The target was the glycine cleavage system H protein from Apibacter.

Target sequence: MNIPSELLYSSKHIWIKIEGVTAHIGITDYAQKQLGDIIYVDINCIGGKLKIDEVFGTLEAIKTVSDLFMPINGKVLELNQELENLPTLVNTDPYGKGWIIKIELQDTTIDHLFNAEKYKELVN

Starting binder, a nanobody numbered sequentially along its chain: QVQLVESGGGLVRTGGSLRLSCAASGSTFRILATKWYRQAPGLQREWIATIFSTGSVLYASSVEGRFTGSRENEETVYLYLNNLEPEDTAVYYCEVDYEGFLGGYWGQGTQVTVSS

Here is the predicted structure of the unmutated complex.
């Protein structure tokens, strides 16, 4: 199970890669394995300011639909348009081409997030 | 049916203590963590602690040193609130994160009121 050391993680299995004032966000390798193949990614919040734990979208897998919970306060700048035609990028490259949204950070509230070692303890 | 019950809230004086509990039942999935949040009227919900299935605890800086989390068993955790101050007045919620789900389950909350 791949858990990159440079990322932050939420208890709801969202990874965050902070890059200055912006961040990329997706689901972890653990989460995509739990869900199985992703059929559809529904994101309709572009331009919105979302708070921690607000739903920013949904994933439809073969046997389930799961909400995606905002891991950090942020304004949604972009969605990954490649997921419209190839949602399984979330399965095959969750930390790279399978990113889901890009956000602008609204503040620095990160105390609730895990480094890779704590996230590994969560999903052990 | 998943059931999540917070309890132990109440009215206490400044400097007082309470023990909150969170009991989860009705699922066959493994619990990964139980989280405590609080929300005062008109404010955003604030994360305050995560109690891992291993028993280790991560605290928000706002409560570290005053609050203590512990795990009694797989389904039940406690949050000991010590040296309470009026700003700790809030509804306290727990959320249980199960293996195999991206979202957690929330209780209805328990009111903590700290009087001067």
């Amino acid at each position: 199970m791949n858990i990159p050391s440079e990322l932050l993680y939420s208890s709801k299995h969202i990874w965050i890669k902070i890059e200055g004032v912006t961040a990329h966000i997706g689901i972890t390798d653990y989460a995509q394995k739990q869900l199985g193949d992703i059929i559809y990614v529904d994101i309709n919040c572009i331009g919105g300011k979302l708070k921690i734990d607000e739903v920013f979208g949904t994933l439809e897998a073969i046997k389930t639909v799961s909400d995606l919970f905002m891991p950090i306060n942020g304004k949604v700048l972009e969605l990954n348009q490649e997921l419209e035609n190839l949602p399984t990028l979330v399965n095959t490259d969750p930390y790279g081409k399978g990113w889901i949204i890009k956000i602008e950070l609204q503040d620095t509230t990160i105390d609730h997030l895990f480094n890779a070692e704590k996230y590994k303890e969560l999903v052990n | 049916q998943v059931q999540l019950v917070e309890s132990g809230g109440g009215l206490v004086r400044t400097g007082g203590s309470l023990r909150l509990s969170c009991a989860a039942s009705g699922s066959t999935f493994r619990i990964l963590a139980t989280k405590w949040y609080r929300q005062a009227p008109g404010l955003q919900r604030e994360w305050i602690a995560t109690i891992f299935s291993t028993g280790s605890v991560l605290y928000a800086s706002s409560v570290e040193g005053r609050f203590t989390g512990s795990r009694e068993n797989e389904e039940t955790v406690y949050l000991y609130l010590n040296n309470l101050e009026p700003e700790d007045t809030a509804v306290y919620y727990c959320e249980v994160d199960y293996e195999g789900f991206l979202g957690g389950y929330w209780g209805q909350g328990t009111q903590v009121t700290v009087s001067s």

All structures and binding effects described here were computed, and it would take experiments to confirm them.

The first mutant changed T to S at position 54, in the binder's CDR2, and its predicted interface was about as good as that of the starting design. T54 made a hydrogen bond to target E121, and S54 kept it with its own hydroxyl group. The binder's F52 lost its packing against target L122, at no evident cost. The methyl group of threonine thus appeared dispensable, but removing it brought no gain, and T54 was retained.

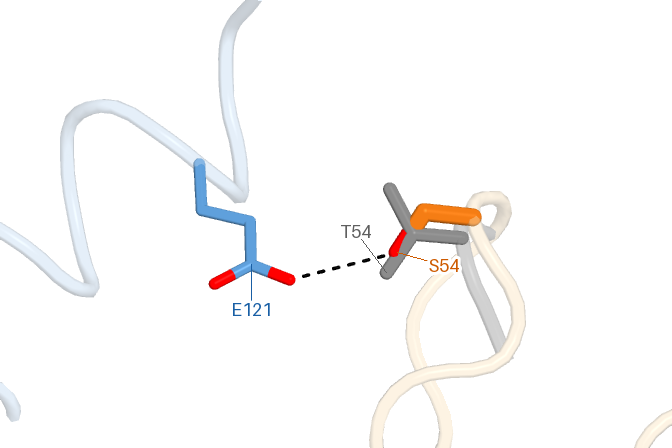
T to S at position 54 beside target E121, with the old side chain in gray, the new one in orange and the target in blue. Only one of the repeated predictions is pictured each time, with dashes for its possible hydrogen bonds; a bond that most other predictions lack is treated as absent in the text.

Owing to a change from L to I at position 102, in CDR3, the modelled complex weakened. L102 had packed against target H13, A31, L35 and S66, whereas the mutant could not be placed on the target with confidence. The two side chains are equal in size, but isoleucine branches next to the backbone, and that shape may have suited the site less well. The change was dropped.

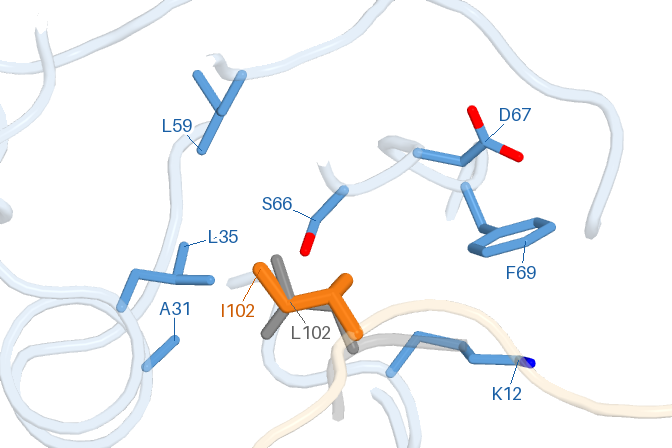
L to I at position 102, with target residues including A31, L35 and S66.

In silico, changing D to G at position 97, also in CDR3, lowered the expected affinity. D97 had only grazed target S11 and K12, yet without it no reliable binding arrangement emerged. So light a contact hardly explained the result. Glycine may have left the loop too flexible, and the design kept D97.

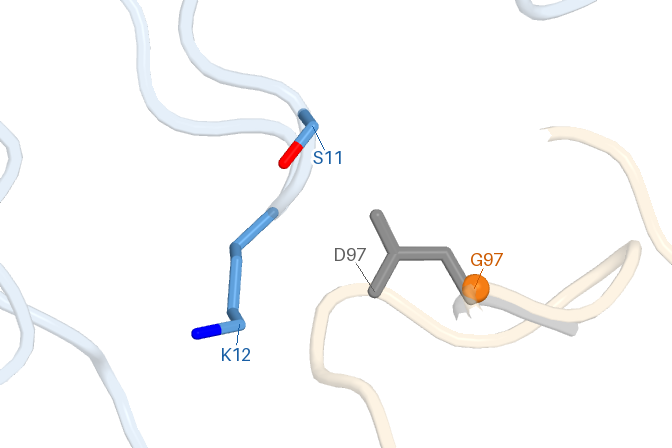
D to G at position 97 near target S11 and K12, with the mutant superimposed on the earlier design's pose.

With T changed to N at position 50, in CDR2, the predicted association seemed to deteriorate. T50 lay at the edge of contact with target F114, and the mutant's position on the target was uncertain. A longer, more polar amide may have been hard to accommodate beside the aromatic ring, although the contacts did not establish a cause. T50 stayed.

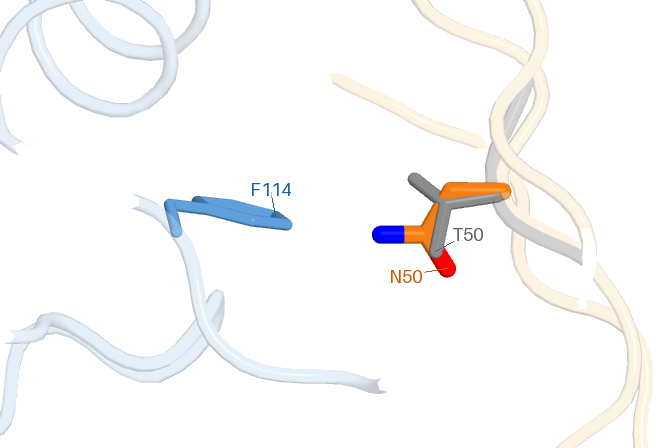
T to N at position 50 near target F114, with the mutant superimposed on the earlier design's pose.

For L to F at position 102, the predicted interface was far better than that of the starting design. Like leucine, phenylalanine packed against target H13 and the helical residues A31 and L35, although the contact with S66 was absent in this model. The gain therefore did not come from reaching more residues. A broad, flat ring may have fitted this partly nonpolar surface more closely in this version of the binder. The mutant became the best design so far.

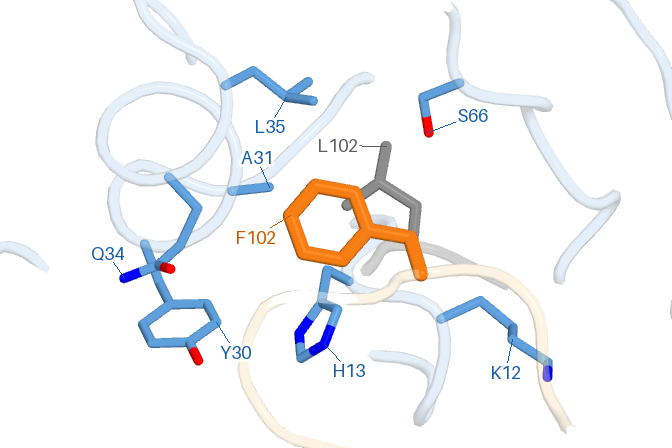
L to F at position 102, with target residues including H13, A31, L35 and S66.

Owing to a further change, L to M at position 58 in CDR2, the modelled complex strengthened greatly. L58 had packed against target F114 alone, while M58 kept that contact and also reached target K118. Methionine is long, unbranched and flexible, which plausibly let it lie against both the aromatic ring and the hydrocarbon portion of the lysine. This mutant, carrying M58 and F102, became the best design so far.

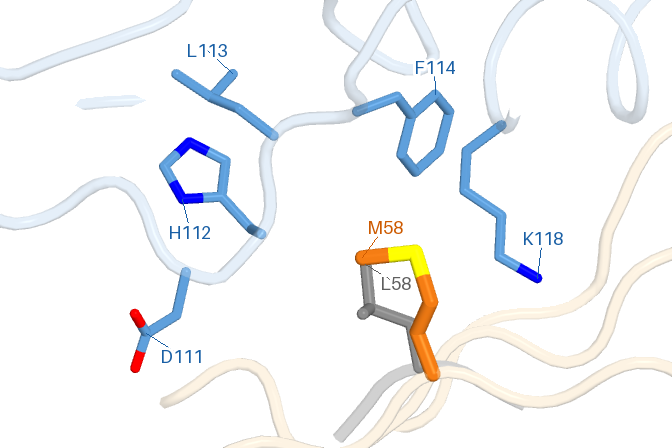
L to M at position 58, with target residues including F114 and K118.

Changing E to P at position 95, in CDR3, was predicted to lower affinity sharply. E95 had formed a salt bridge with target K12, and the proline mutant had no dependable placement on the target. Proline removes the negative charge, but it also restricts the backbone and lacks an amide hydrogen. Either the lost ion pair or a distorted base of the loop could have been responsible. E95 was kept.

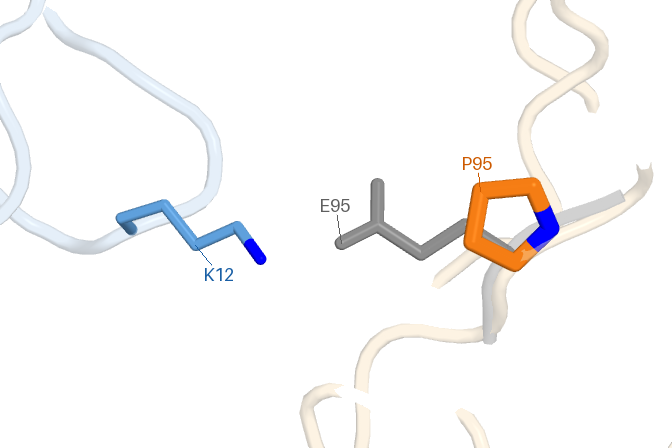
E to P at position 95 near target K12, with the mutant superimposed on the earlier design's pose.

With M changed to I at position 58, the computed association deteriorated severely. I58 still packed against target F114 but no longer against K118, and a hydrogen bond gained between the binder's framework Y37 and target D53 did not compensate. Like the original leucine, this shorter, branched side chain apparently could not span both partners. M58 remained in place.

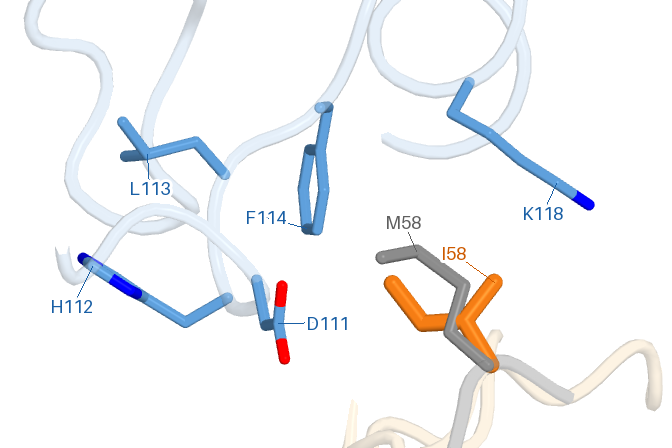
M to I at position 58, with target residues including F114 and K118.

The interface predicted for F to A at position 102 was worse than that of the best design so far. In that design, F102 packed against target H13, A31, L35 and S66, whereas alanine made no lasting contact. A hydrogen bond from the binder's E99 to target Y30 also disappeared. A lone methyl group was presumably too small to reach the surface that the ring had covered, and the change was set aside.

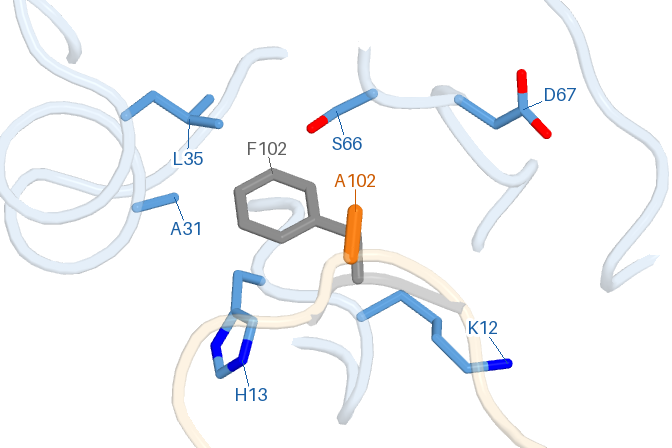
F to A at position 102, with target residues including H13, A31, L35 and S66.

Owing to a change from D to L at position 97, the modelled complex strengthened. In the best design so far, D97 made a hydrogen bond to target S11, and leucine replaced it with packing against both S11 and K12. Elsewhere, the binder's K35 no longer lay close to the like charge of target K12, while the bond between binder E99 and target Y30 was lost. Better packing and reduced repulsion may together have outweighed the missing hydrogen bonds. Taken with the glycine mutant, this suggested that the position benefited from some bulk and did not need a charge. L97 was carried forward with M58 and F102.

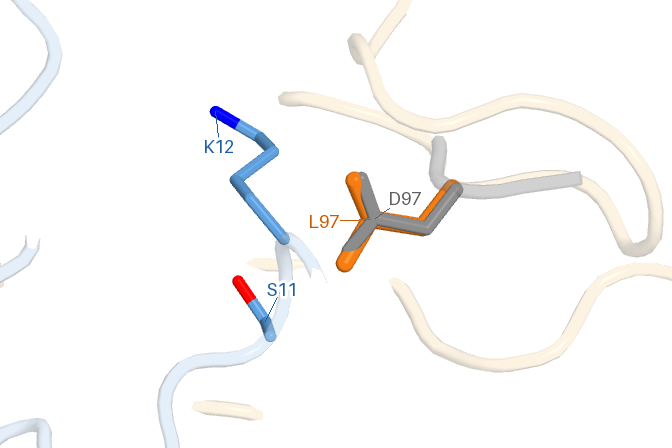
D to L at position 97 beside target S11 and K12.

In silico, changing G to K at position 100, in CDR3, left the expected affinity about the same. Glycine made only glancing contact with target Y30 and Q34, and lysine did no more despite its length and charge. The added side chain probably remained largely in solvent, and it was not adopted.

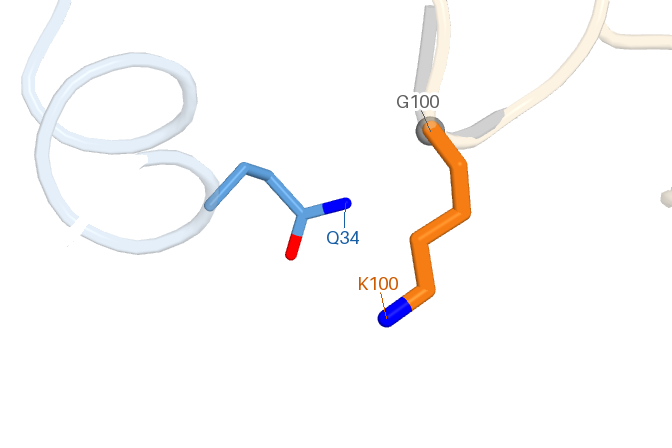
G to K at position 100 near target Q34.

With G changed to Q at position 100, the predicted association again seemed to hold. The faint contacts of glycine with target Y30 and Q34 gave way to no persistent contact at all. Since neither a charged nor a neutral polar side chain made a difference, this position appeared to lie outside the working interface. G100 stayed.

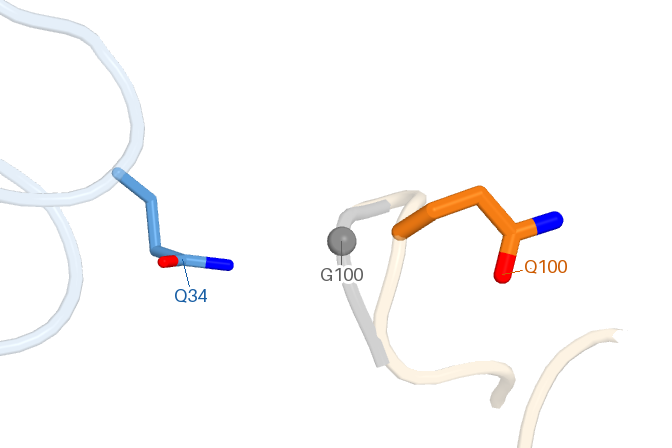
G to Q at position 100 near target Q34.

For F back to L at position 102, the predicted interface was about equal to that of the best design so far. Leucine packed against target H13 and S66 but lacked the ring's contacts with A31 and L35, while the binder's E99 regained its hydrogen bond to target Y30. That bond may have offset the lost packing. The binder had also acquired M58 and L97 since these two residues were first compared, so the large earlier advantage of phenylalanine apparently depended on its surroundings. F102 was retained.

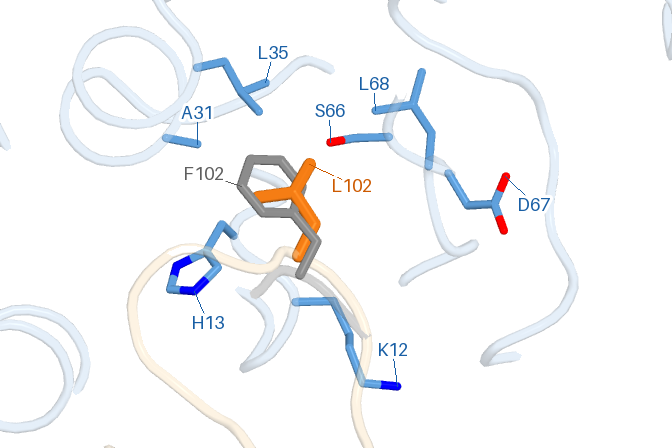
F to L at position 102, with target residues including H13, A31, L35 and S66.

Owing to a change from F to Y at position 52, in CDR2, the modelled complex weakened greatly. F52 had packed against target F114 and the helical residues K118, E121 and L122. Tyrosine kept only E121 and L122, and the binder's T54 also lost its packing against E121. The added hydroxyl probably found neither room nor a partner in this snug site and displaced the ring. The design kept F52.

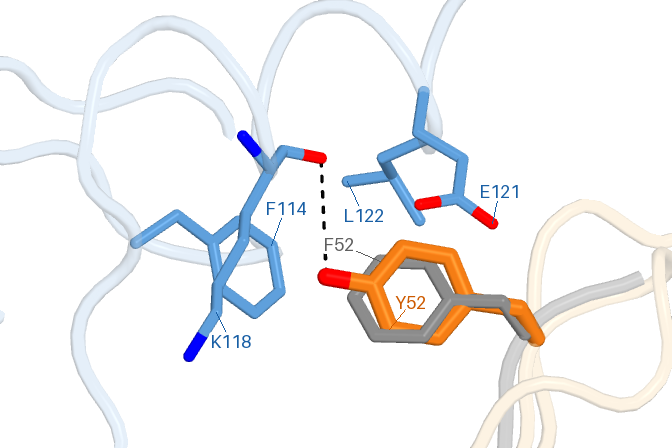
F to Y at position 52, with target F114, K118, E121 and L122.

Changing F to Y at position 102 was predicted to lower affinity. Tyrosine preserved the packing against target H13 and A31 but lost L35 and S66. An unfavorable approach between the binder's E95 and target D53, both negative, disappeared without rescuing the mutant. Leucine had been tolerated with equally few partners, so the cost more likely arose from accommodating the polar hydroxyl than from lost contacts alone. F102 stayed.

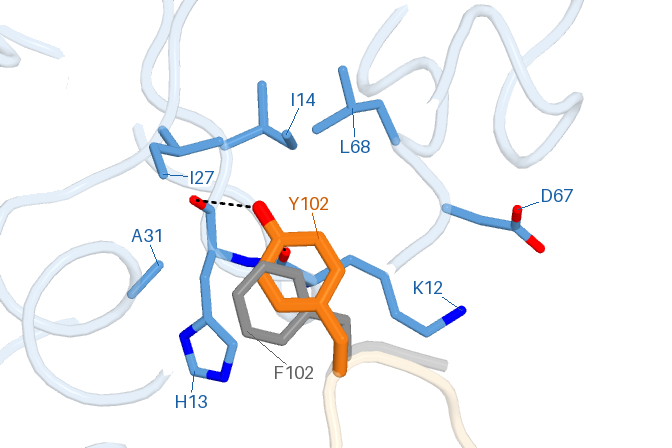
F to Y at position 102, with target residues including K12, H13 and A31.

With M changed to V at position 58, the computed association seemed to deteriorate. Where methionine had packed against target F114 and K118, valine merely brushed K118. This agreed with a need for reach, although the contacts did not explain why valine cost less than isoleucine. M58 was retained.

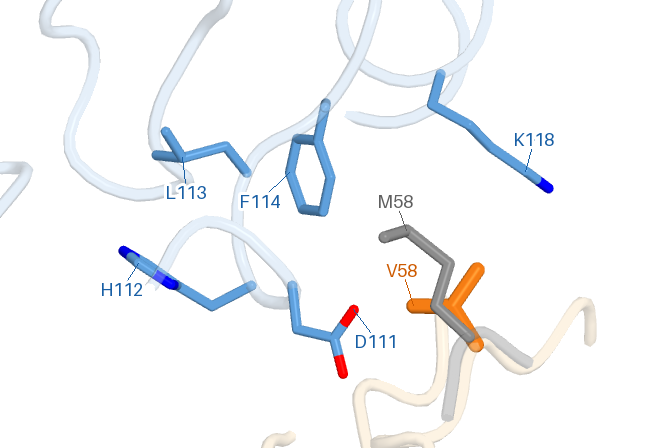
M to V at position 58, with target residues including F114 and K118.

The best design overall carried three changes: L to M at position 58, D to L at position 97 and L to F at position 102. It was predicted to bind far better than the starting nanobody, and its interface was modelled with confidence.

Final sequence: QVQLVESGGGLVRTGGSLRLSCAASGSTFRILATKWYRQAPGLQREWIATIFSTGSVMYASSVEGRFTGSRENEETVYLYLNNLEPEDTAVYYCEVLYEGFFGGYWGQGTQVTVSS

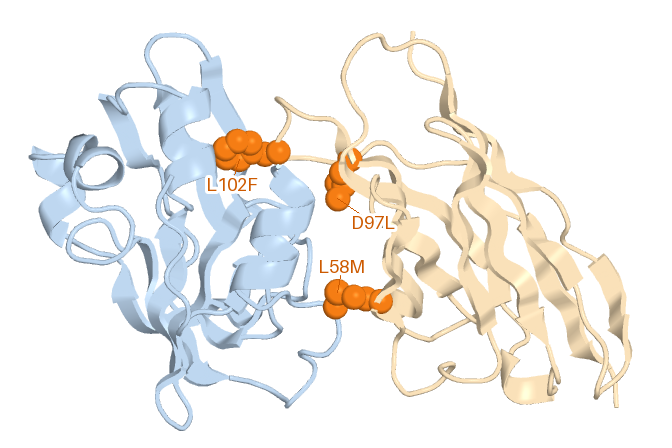
The whole final complex, with the target in pale blue, the binder in pale orange and the side chains that differ from the start as orange spheres.

For this target, the predictions favored well-fitted nonpolar side chains supported by polar contacts. The surface formed by target F114, K118, E121 and L122 was best served by phenylalanine at binder position 52 and a long, flexible methionine at 58. Beside them, a small hydroxyl-bearing residue at 54, either threonine or serine, bonded to target E121, as did binder S56. The patch of target H13, A31, L35 and S66 favored phenylalanine at 102, with leucine comparable once M58 and L97 were present. At target S11 and K12, the preferred arrangement combined leucine at 97 with the salt bridge from binder E95, while binder K35 bonded to S11.

The final model also had binder R30 bonded to the backbone of target N124 and binder L32 against target L122. From the framework, Q44 met target K51, W47 met D111 and H112, and S61 bonded to D111, though none of these binder positions was varied. Position 100 tolerated lysine and glutamine without benefit. The predictions argued against tyrosine at 52 or 102, shorter branched side chains at 58, isoleucine or alanine at 102, asparagine at 50, proline at 95 and glycine at 97.